A histidine sits on a strand of this binding site, with a ring that can both pack against a partner and hydrogen-bond to it. The target is coenzyme PQQ synthesis protein D (PqqD) from Acidaminococcus, and the binder is an antibody Fv. All structures and binding outcomes here come from computation, not measurement.

Target: MKKEKENYLDRIPCHTSGYRWTRDEGGLVTIHVVHRGFFARLAQDFFNRPSVSHIDLDAFGSALWLSMDGKKNVGDLAQMMESRFGKQVYPLYERLIVFLQMLVQQQFITWKKI

Starting binder: VH: DVQLQESGPGLVKPSQSLSLTCSVTGYSLDFTIKYNWIRQFPGNKLEWMGYIFFFGDARYNPSLKNRVSITRDTSKNQFFLKLNSVTAEDTARYYCTRKFFDPTYWGQGTLVTVSA VL: DIVMTQSQKFMSTSVGDRVSITCKASQNIDDVLAWYQQKPGQSPKLLIYSASERHTGVPDRFTGSGSGTDFTLTINNMKSEDLADYFCQQTFSTPYTFGAGTKLELK

Predicted complex (target, then binder):
Amino acid sequence: MKKEKENYLDRIPCHTSGYRWTRDEGGLVTIHVVHRGFFARLAQDFFNRPSVSHIDLDAFGSALWLSMDGKKNVGDLAQMMESRFGKQVYPLYERLIVFLQMLVQQQFITWKKI
Amino acid sequence: DVQLQESGPGLVKPSQSLSLTCSVTGYSLDFTIKYNWIRQFPGNKLEWMGYIFFFGDARYNPSLKNRVSITRDTSKNQFFLKLNSVTAEDTARYYCTRKFFDPTYWGQGTLVTVSA
Amino acid sequence: DIVMTQSQKFMSTSVGDRVSITCKASQNIDDVLAWYQQKPGQSPKLLIYSASERHTGVPDRFTGSGSGTDFTLTINNMKSEDLADYFCQQTFSTPYTFGAGTKLELK
């Protein structure tokens, strides 16, 4: 548990290039997903017309997303989240790791190579 | 898997507040999950009332003119709808829904009648 | 507010037919459009999300198409259990809005 947390905390998340995102007037982020790849190529003529799914983030997810500058590691992001939201963000590391793993799985972020 | 169940009084008097509970099974740590309240009037018209993210941010339909509030109790995994100053026009079947990414799961709905 | 228009309130059809239900948005909503099926006494059931993505367990005779403002739900090889109300919904921007519905009936 302790060792895996520390290894994960050193990773630097980066927004995957090509994904659009927007903010609403309240500062909440929406990530726009453009469907690409093998499956889109096998479908009808509409493979050349990207399909967009919207992923809305709450205030915590939005703050996290906006703070990913390609320089802050996961530990830096955790510190920022705790400083900004206090106890409201707890259990912080569990939530953060699950969220980041989901973003990686969906290809919204990648890990910076050293 | 996720299940949603609405509960609350089936009859509410005009000018009072309507209060409903959505009980959710399954725990979520995700920053993207939204819980919506949606109502369906006699005649089948559907109206989105608002949503709350699991961790607290809410958005409301302006057509409800600040009569609506959505809150949560994370210790009980419950979400609440309050609609103030009800009239007969608020008679509807009220649903709670859970959206994770694009898929949306609906409760069974609960009928609320506003009558003297 | 984005108005979702389903121009056909009722559609008469027969088992085995191909049926197309349309939905038009008053402004661009990209592909952020869902289709719901509702039978009497039941809650709405998600069929299609992101305009063309079939929800888990939905038969492949249901297909969604379109983007921008014009969207279509197509039912191939219509079955008797497909007789229902069909609603489109946009979740592109709040307030989220539904179409008025299209009711499929037997001829």

Binder residues are marked HC (heavy chain) or LC (light chain) and numbered sequentially along each; unmarked residues are the target's. Each round modifies the parent, the best design so far.

## Round 1: CDR-H1 and CDR-L1

HC Leu29 rests on Glu94 and Arg95, while LC Asp30 grazes Arg20 and His54. Do HC L29W and LC D30Q loosen the predicted hold?

Yes, so the parent stays. No reliable pose emerges; tryptophan may be too bulky here.

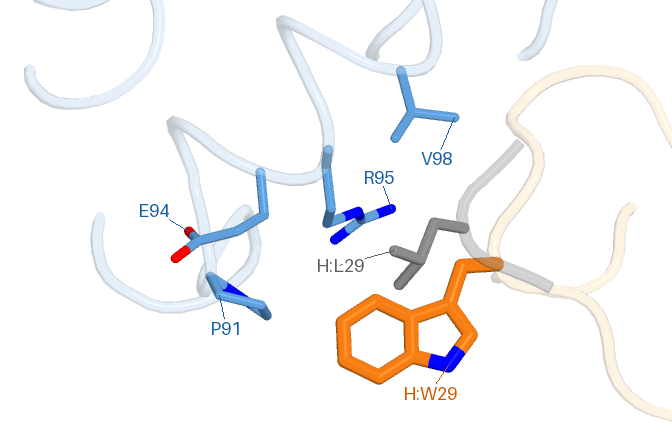
HC L29W near Glu94 and Arg95, with the old side chain gray, the new one orange and target residues blue. The close-ups each come from a single predicted structure, whose polar contacts are dashed; the text goes by what most predictions agree on, which may be fewer bonds.

## Round 2: Three phenylalanines

HC Phe55 touches Phe60 and Arg95, HC Phe101 touches Ile55, Met102 and Gln106, and LC Phe92 touches His54. How would binding shift with HC F55Y, HC F101Q and LC F92Y?

It is predicted to strengthen, and all three carry forward. HC Tyr55 keeps Arg95, HC Gln101 keeps Ile55, and LC Tyr92 loses steady contact. The binder shifts, letting HC Asp102 hydrogen-bond to the His54 backbone, which may help.

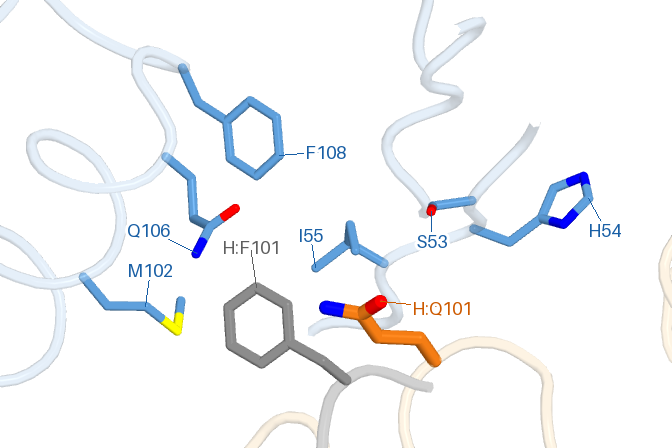
HC F101Q near Ile55, Met102 and Gln106.

## Round 3: Along the strands

HC Phe53 covers Leu57 and Asp58, HC Lys99 forms a salt bridge with Asp56, and LC Glu53 hydrogen-bonds to Ser51. What is the effect of HC F53T, HC K99N and LC E53D?

Predicted binding suffers badly, and the parent stays. The pose becomes uncertain, plausibly because both a ring and a charge pair are lost.

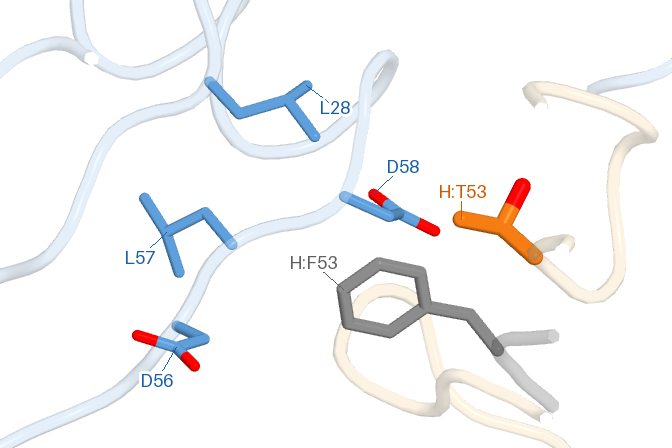
HC F53T near Asp56, Leu57 and Asp58.

## Round 4: CDR-H1 and CDR-H2

HC Phe31 lies against Leu57, Phe99 and Met102, HC Tyr51 brushes Leu28, and HC Asp57 hydrogen-bonds to the Ala59 backbone. Do HC F31S, Y51H and D57G reduce the modelled hold?

Yes, sharply, and they are dropped. No dependable pose remains. Serine probably suits the nonpolar patch poorly, and glycine has no side chain to bond with.

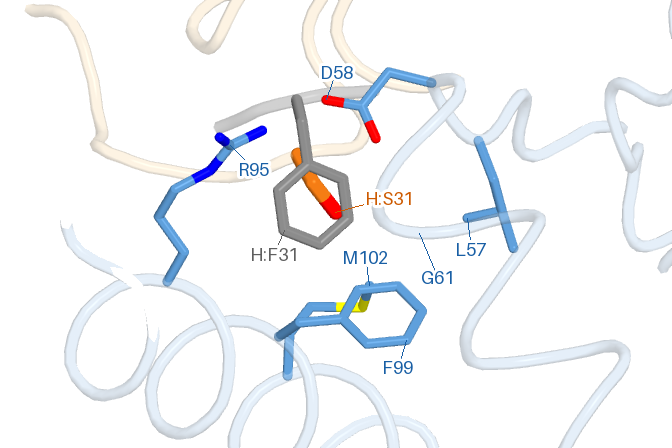
HC F31S near Leu57, Phe99 and Met102.

## Round 5: Three polar side chains

HC Thr32 touches Asp56, HC Arg59 touches Leu28, and LC Asp30 now pairs with Arg20. How would binding respond to HC T32A, HC R59Y and LC D30K?

It is expected to weaken greatly, so the parent stands. The binder has no clear placement. One possible cause is that lysine turns attraction to Arg20 into repulsion.

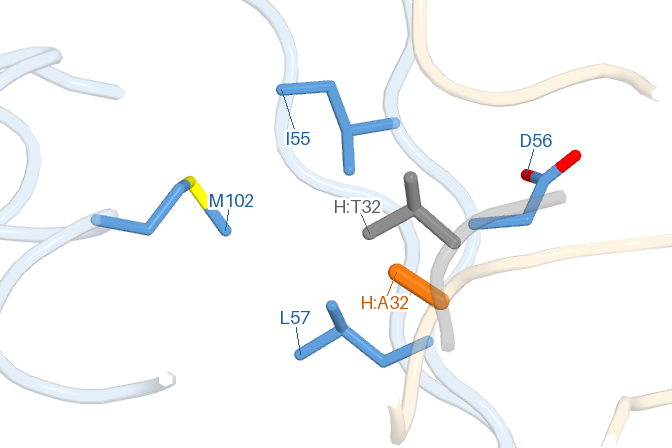
HC T32A near Ile55 and Asp56.

## Round 6: A CDR-L1 valine

LC Val32 leans on His54. What does LC V32F do?

Computed binding improves, and the replacement is kept. The ring reaches Thr30 and His32 as well as His54, probably covering strand surface that valine is too short to span.

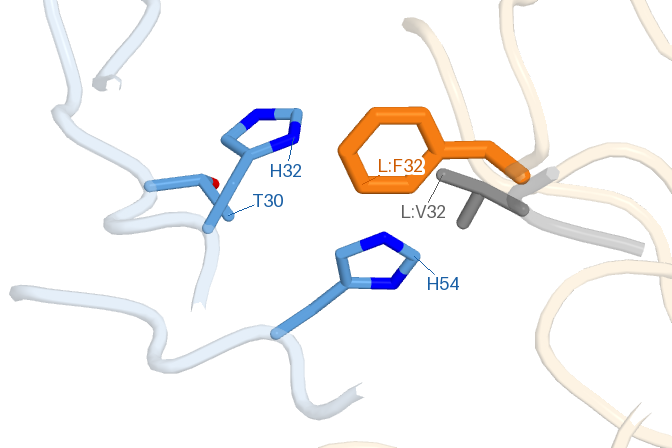
LC V32F near Thr30, His32 and His54.

## Round 7: Two rings

HC Tyr55 lies against Arg95, and LC Phe32 spans Thr30, His32 and His54. Do HC Y55E and LC F32H loosen the predicted grip?

Yes, greatly, and neither is kept. No trustworthy pose appears. Although glutamate could pair with Arg95, the lost aromatic packing at these two positions may matter more.

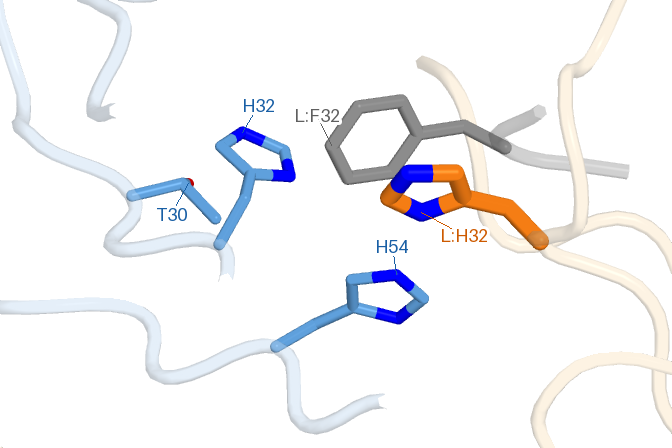
LC F32H near Thr30, His32 and His54.

## Round 8: A CDR-H2 pair

HC Tyr55 contacts Arg95, while HC Asp57 touches Asp58 and bonds to the Ala59 backbone. How would binding shift with HC Y55R and D57S?

It is predicted to weaken sharply, leaving the parent in place. HC Arg55 puts positive charge beside Arg95, and HC Ser57 makes no steady contact. Either could be responsible.

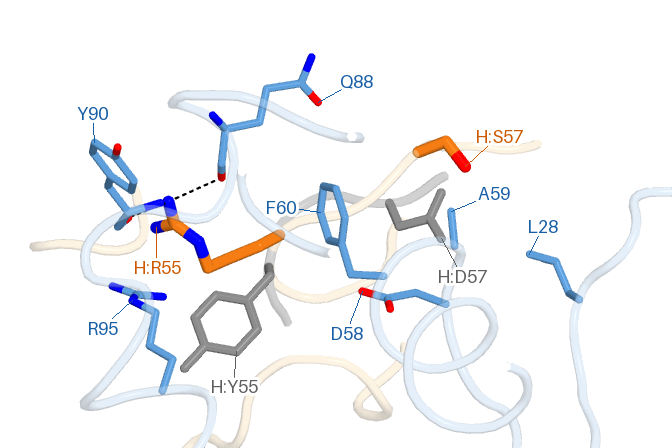
HC Y55R and D57S near Asp58, Ala59 and Arg95.

## Round 9: Helix and strand

HC Phe31 meets Val98 and Phe99, HC Tyr55 meets Arg95, and LC Ser50 skims Val52 and His54. What comes of HC F31L, HC Y55Q and LC S50N?

Modelled binding suffers, and the parent stays. HC Leu31 keeps both partners, HC Gln55 hydrogen-bonds to Arg95, and LC Asn50 bonds to His54 and the Val52 backbone. These gains may not repay the lost rings, or a lost bond from HC Asp102 to His54.

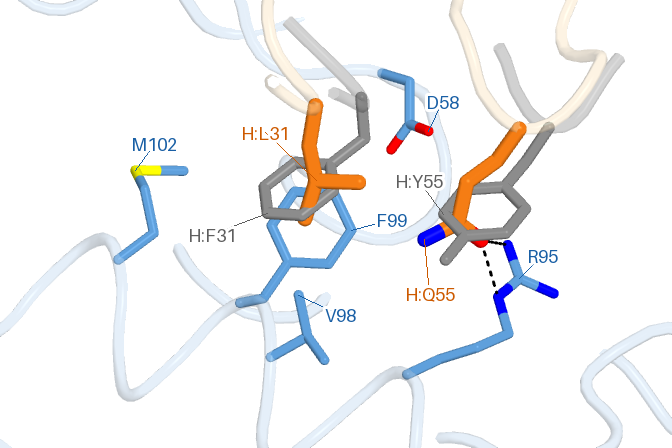
HC F31L and Y55Q near Arg95, Val98 and Phe99.

## Round 10: Two acids

HC Asp102 in CDR-H3 hydrogen-bonds to His54, and LC Glu53 in CDR-L2 to Ser51. Do HC D102S and LC E53T reduce the computed hold?

No, it becomes firmer, and both carry forward. HC Ser102 only grazes Ser53, but LC Thr53 and LC Ser50 bond to the Val52 backbone, and HC Lys99 to that of His54. Smaller, neutral side chains may let the loops settle against the strand.

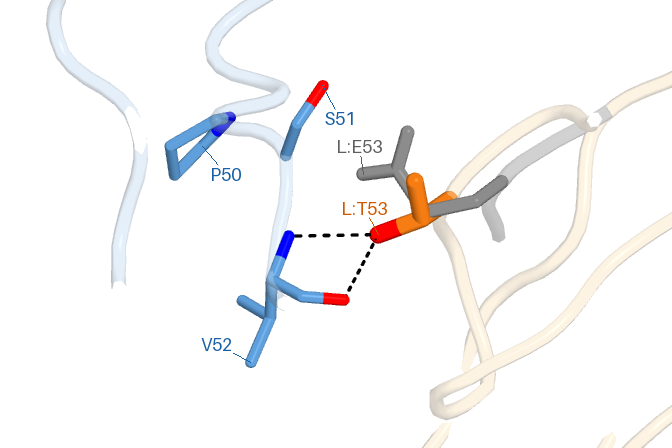
LC E53T near Ser51 and Val52.

## Round 11: CDR-H2 and CDR-L3

HC Tyr55 touches Arg95, HC Asp57 bonds to Ala59, and LC Thr94 hydrogen-bonds to Glu25. How would binding change with HC Y55R, HC D57Y and LC T94F?

It is expected to weaken greatly, so the parent remains. No convincing pose forms. Arginine may repel Arg95, and the new rings probably disrupt hydrogen bonds.

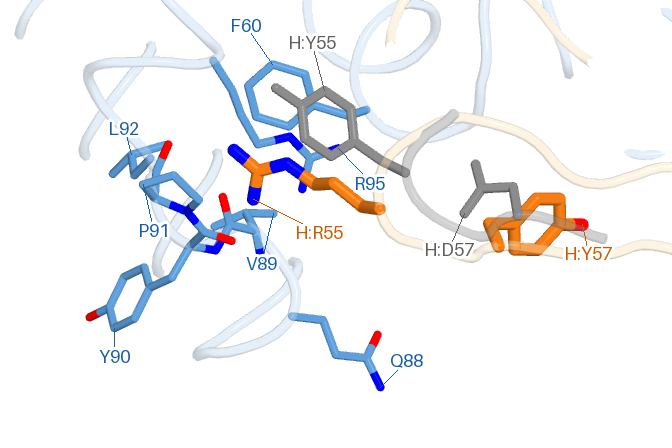
HC D57Y and Y55R, laid onto the parent's pose, near Phe60, Tyr90 and Arg95.

## Round 12: CDR-H2 and CDR-H3

HC Phe53 covers Asp56, Leu57 and Asp58, and HC Gln101 touches Ile55. What is the effect of HC F53M and Q101L?

Predicted binding suffers heavily, and both are discarded. The pose is unresolved. Methionine, though nonpolar, may be unable to stand in for a flat ring.

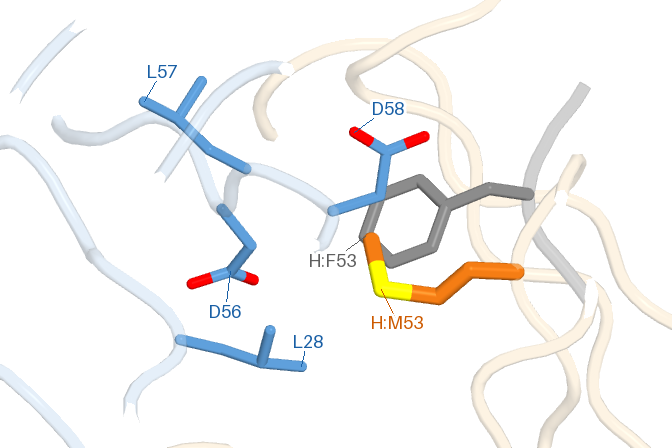
HC F53M near Asp56, Leu57 and Asp58.

## Round 13: A CDR-H2 aspartate

HC Asp57 bonds to the Ala59 backbone but sits near the like-charged Asp58. Does HC D57S loosen the modelled hold?

Yes, greatly, and the parent stays. Serine scarcely reaches Ala59, and the salt bridge from LC Asp30 to Arg20 also disappears. The backbone bond appears to outweigh the repulsion, which fits rounds 4, 8 and 11 too.

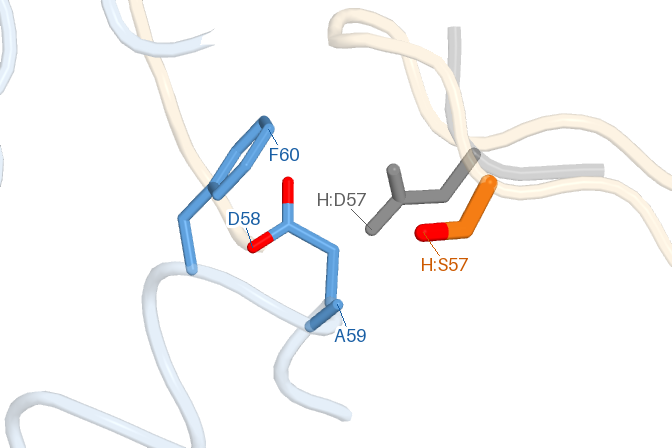
HC D57S near Asp58, Ala59 and Phe60.

## Round 14: CDR-H1 and CDR-L2

HC Asp30 brushes Met102, HC Phe31 touches Val98, and LC Thr53 contacts Ser51 and the Val52 backbone. How would binding shift with HC D30S, HC F31P and LC T53S?

It is predicted to strengthen, and all three are kept. HC Ser30 has no steady partner, HC Pro31 rests on Phe99, and LC Ser53 preserves the strand contacts. Proline may stiffen the loop, but the contacts alone do not explain the gain.

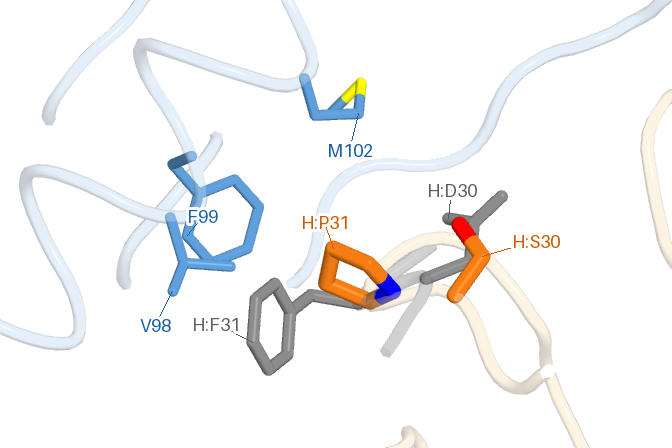
HC F31P and D30S near Val98, Phe99 and Met102.

## Round 15: Heavy-chain loops

HC Pro31 touches Phe99, while HC Leu29 and HC Ala58 lack steady contacts. What do HC L29N, P31F and A58T do?

Computed binding is about the same, so the parent stays. HC Phe31 reaches Val98 and Phe99, and the other two still have no steady partner. Either nonpolar ring seems acceptable here.

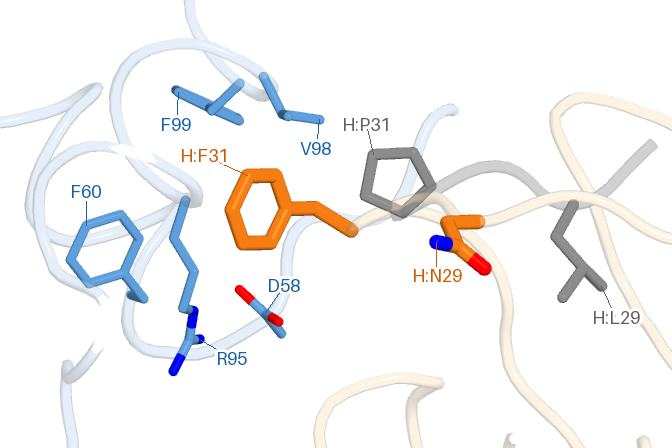
HC P31F and L29N near Arg95, Val98 and Phe99.

## What the target wants

The best design comes from round 14, and its predicted binding is far better than the starting binder's.

Final binder: VH: DVQLQESGPGLVKPSQSLSLTCSVTGYSLSPTIKYNWIRQFPGNKLEWMGYIFFYGDARYNPSLKNRVSITRDTSKNQFFLKLNSVTAEDTARYYCTRKFQSPTYWGQGTLVTVSA VL: DIVMTQSQKFMSTSVGDRVSITCKASQNIDDFLAWYQQKPGQSPKLLIYSASSRHTGVPDRFTGSGSGTDFTLTINNMKSEDLADYFCQQTYSTPYTFGAGTKLELK

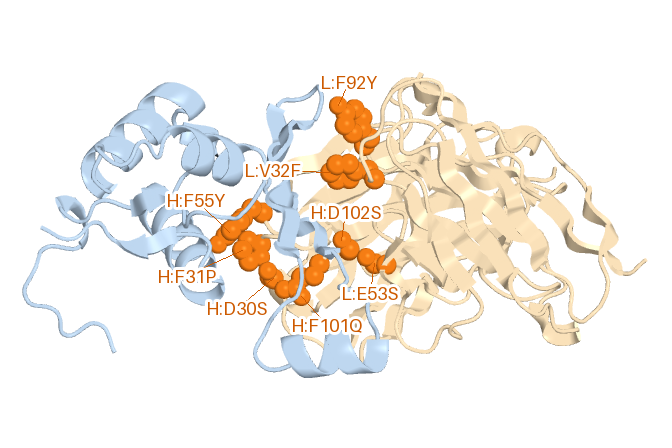
The final complex, with the target pale blue, the binder pale orange and side chains that differ from the start as orange spheres.

The predictions favor phenylalanine at LC 32, across Thr30, His32 and His54, and aspartate at HC 57, bonding to the Ala59 backbone. Only these two preferences rest on single replacements.

Grouped replacements suggest keeping aromatic rings at HC 53, over Asp56 to Asp58, and at HC 55, against Arg95, with proline or phenylalanine at HC 31 facing Phe99. The best model also pairs HC Lys34 and HC Lys99 with Asp56, and LC Asp30 with Arg20. Small hydroxyl side chains at LC 50, LC 53 and HC 102 appear to suit the strand backbone at Val52 and His54.

The predictions argue against replacing HC Asp57, giving up the rings at HC 53, HC 55 or LC 32, and placing positive charge opposite Arg20 or Arg95.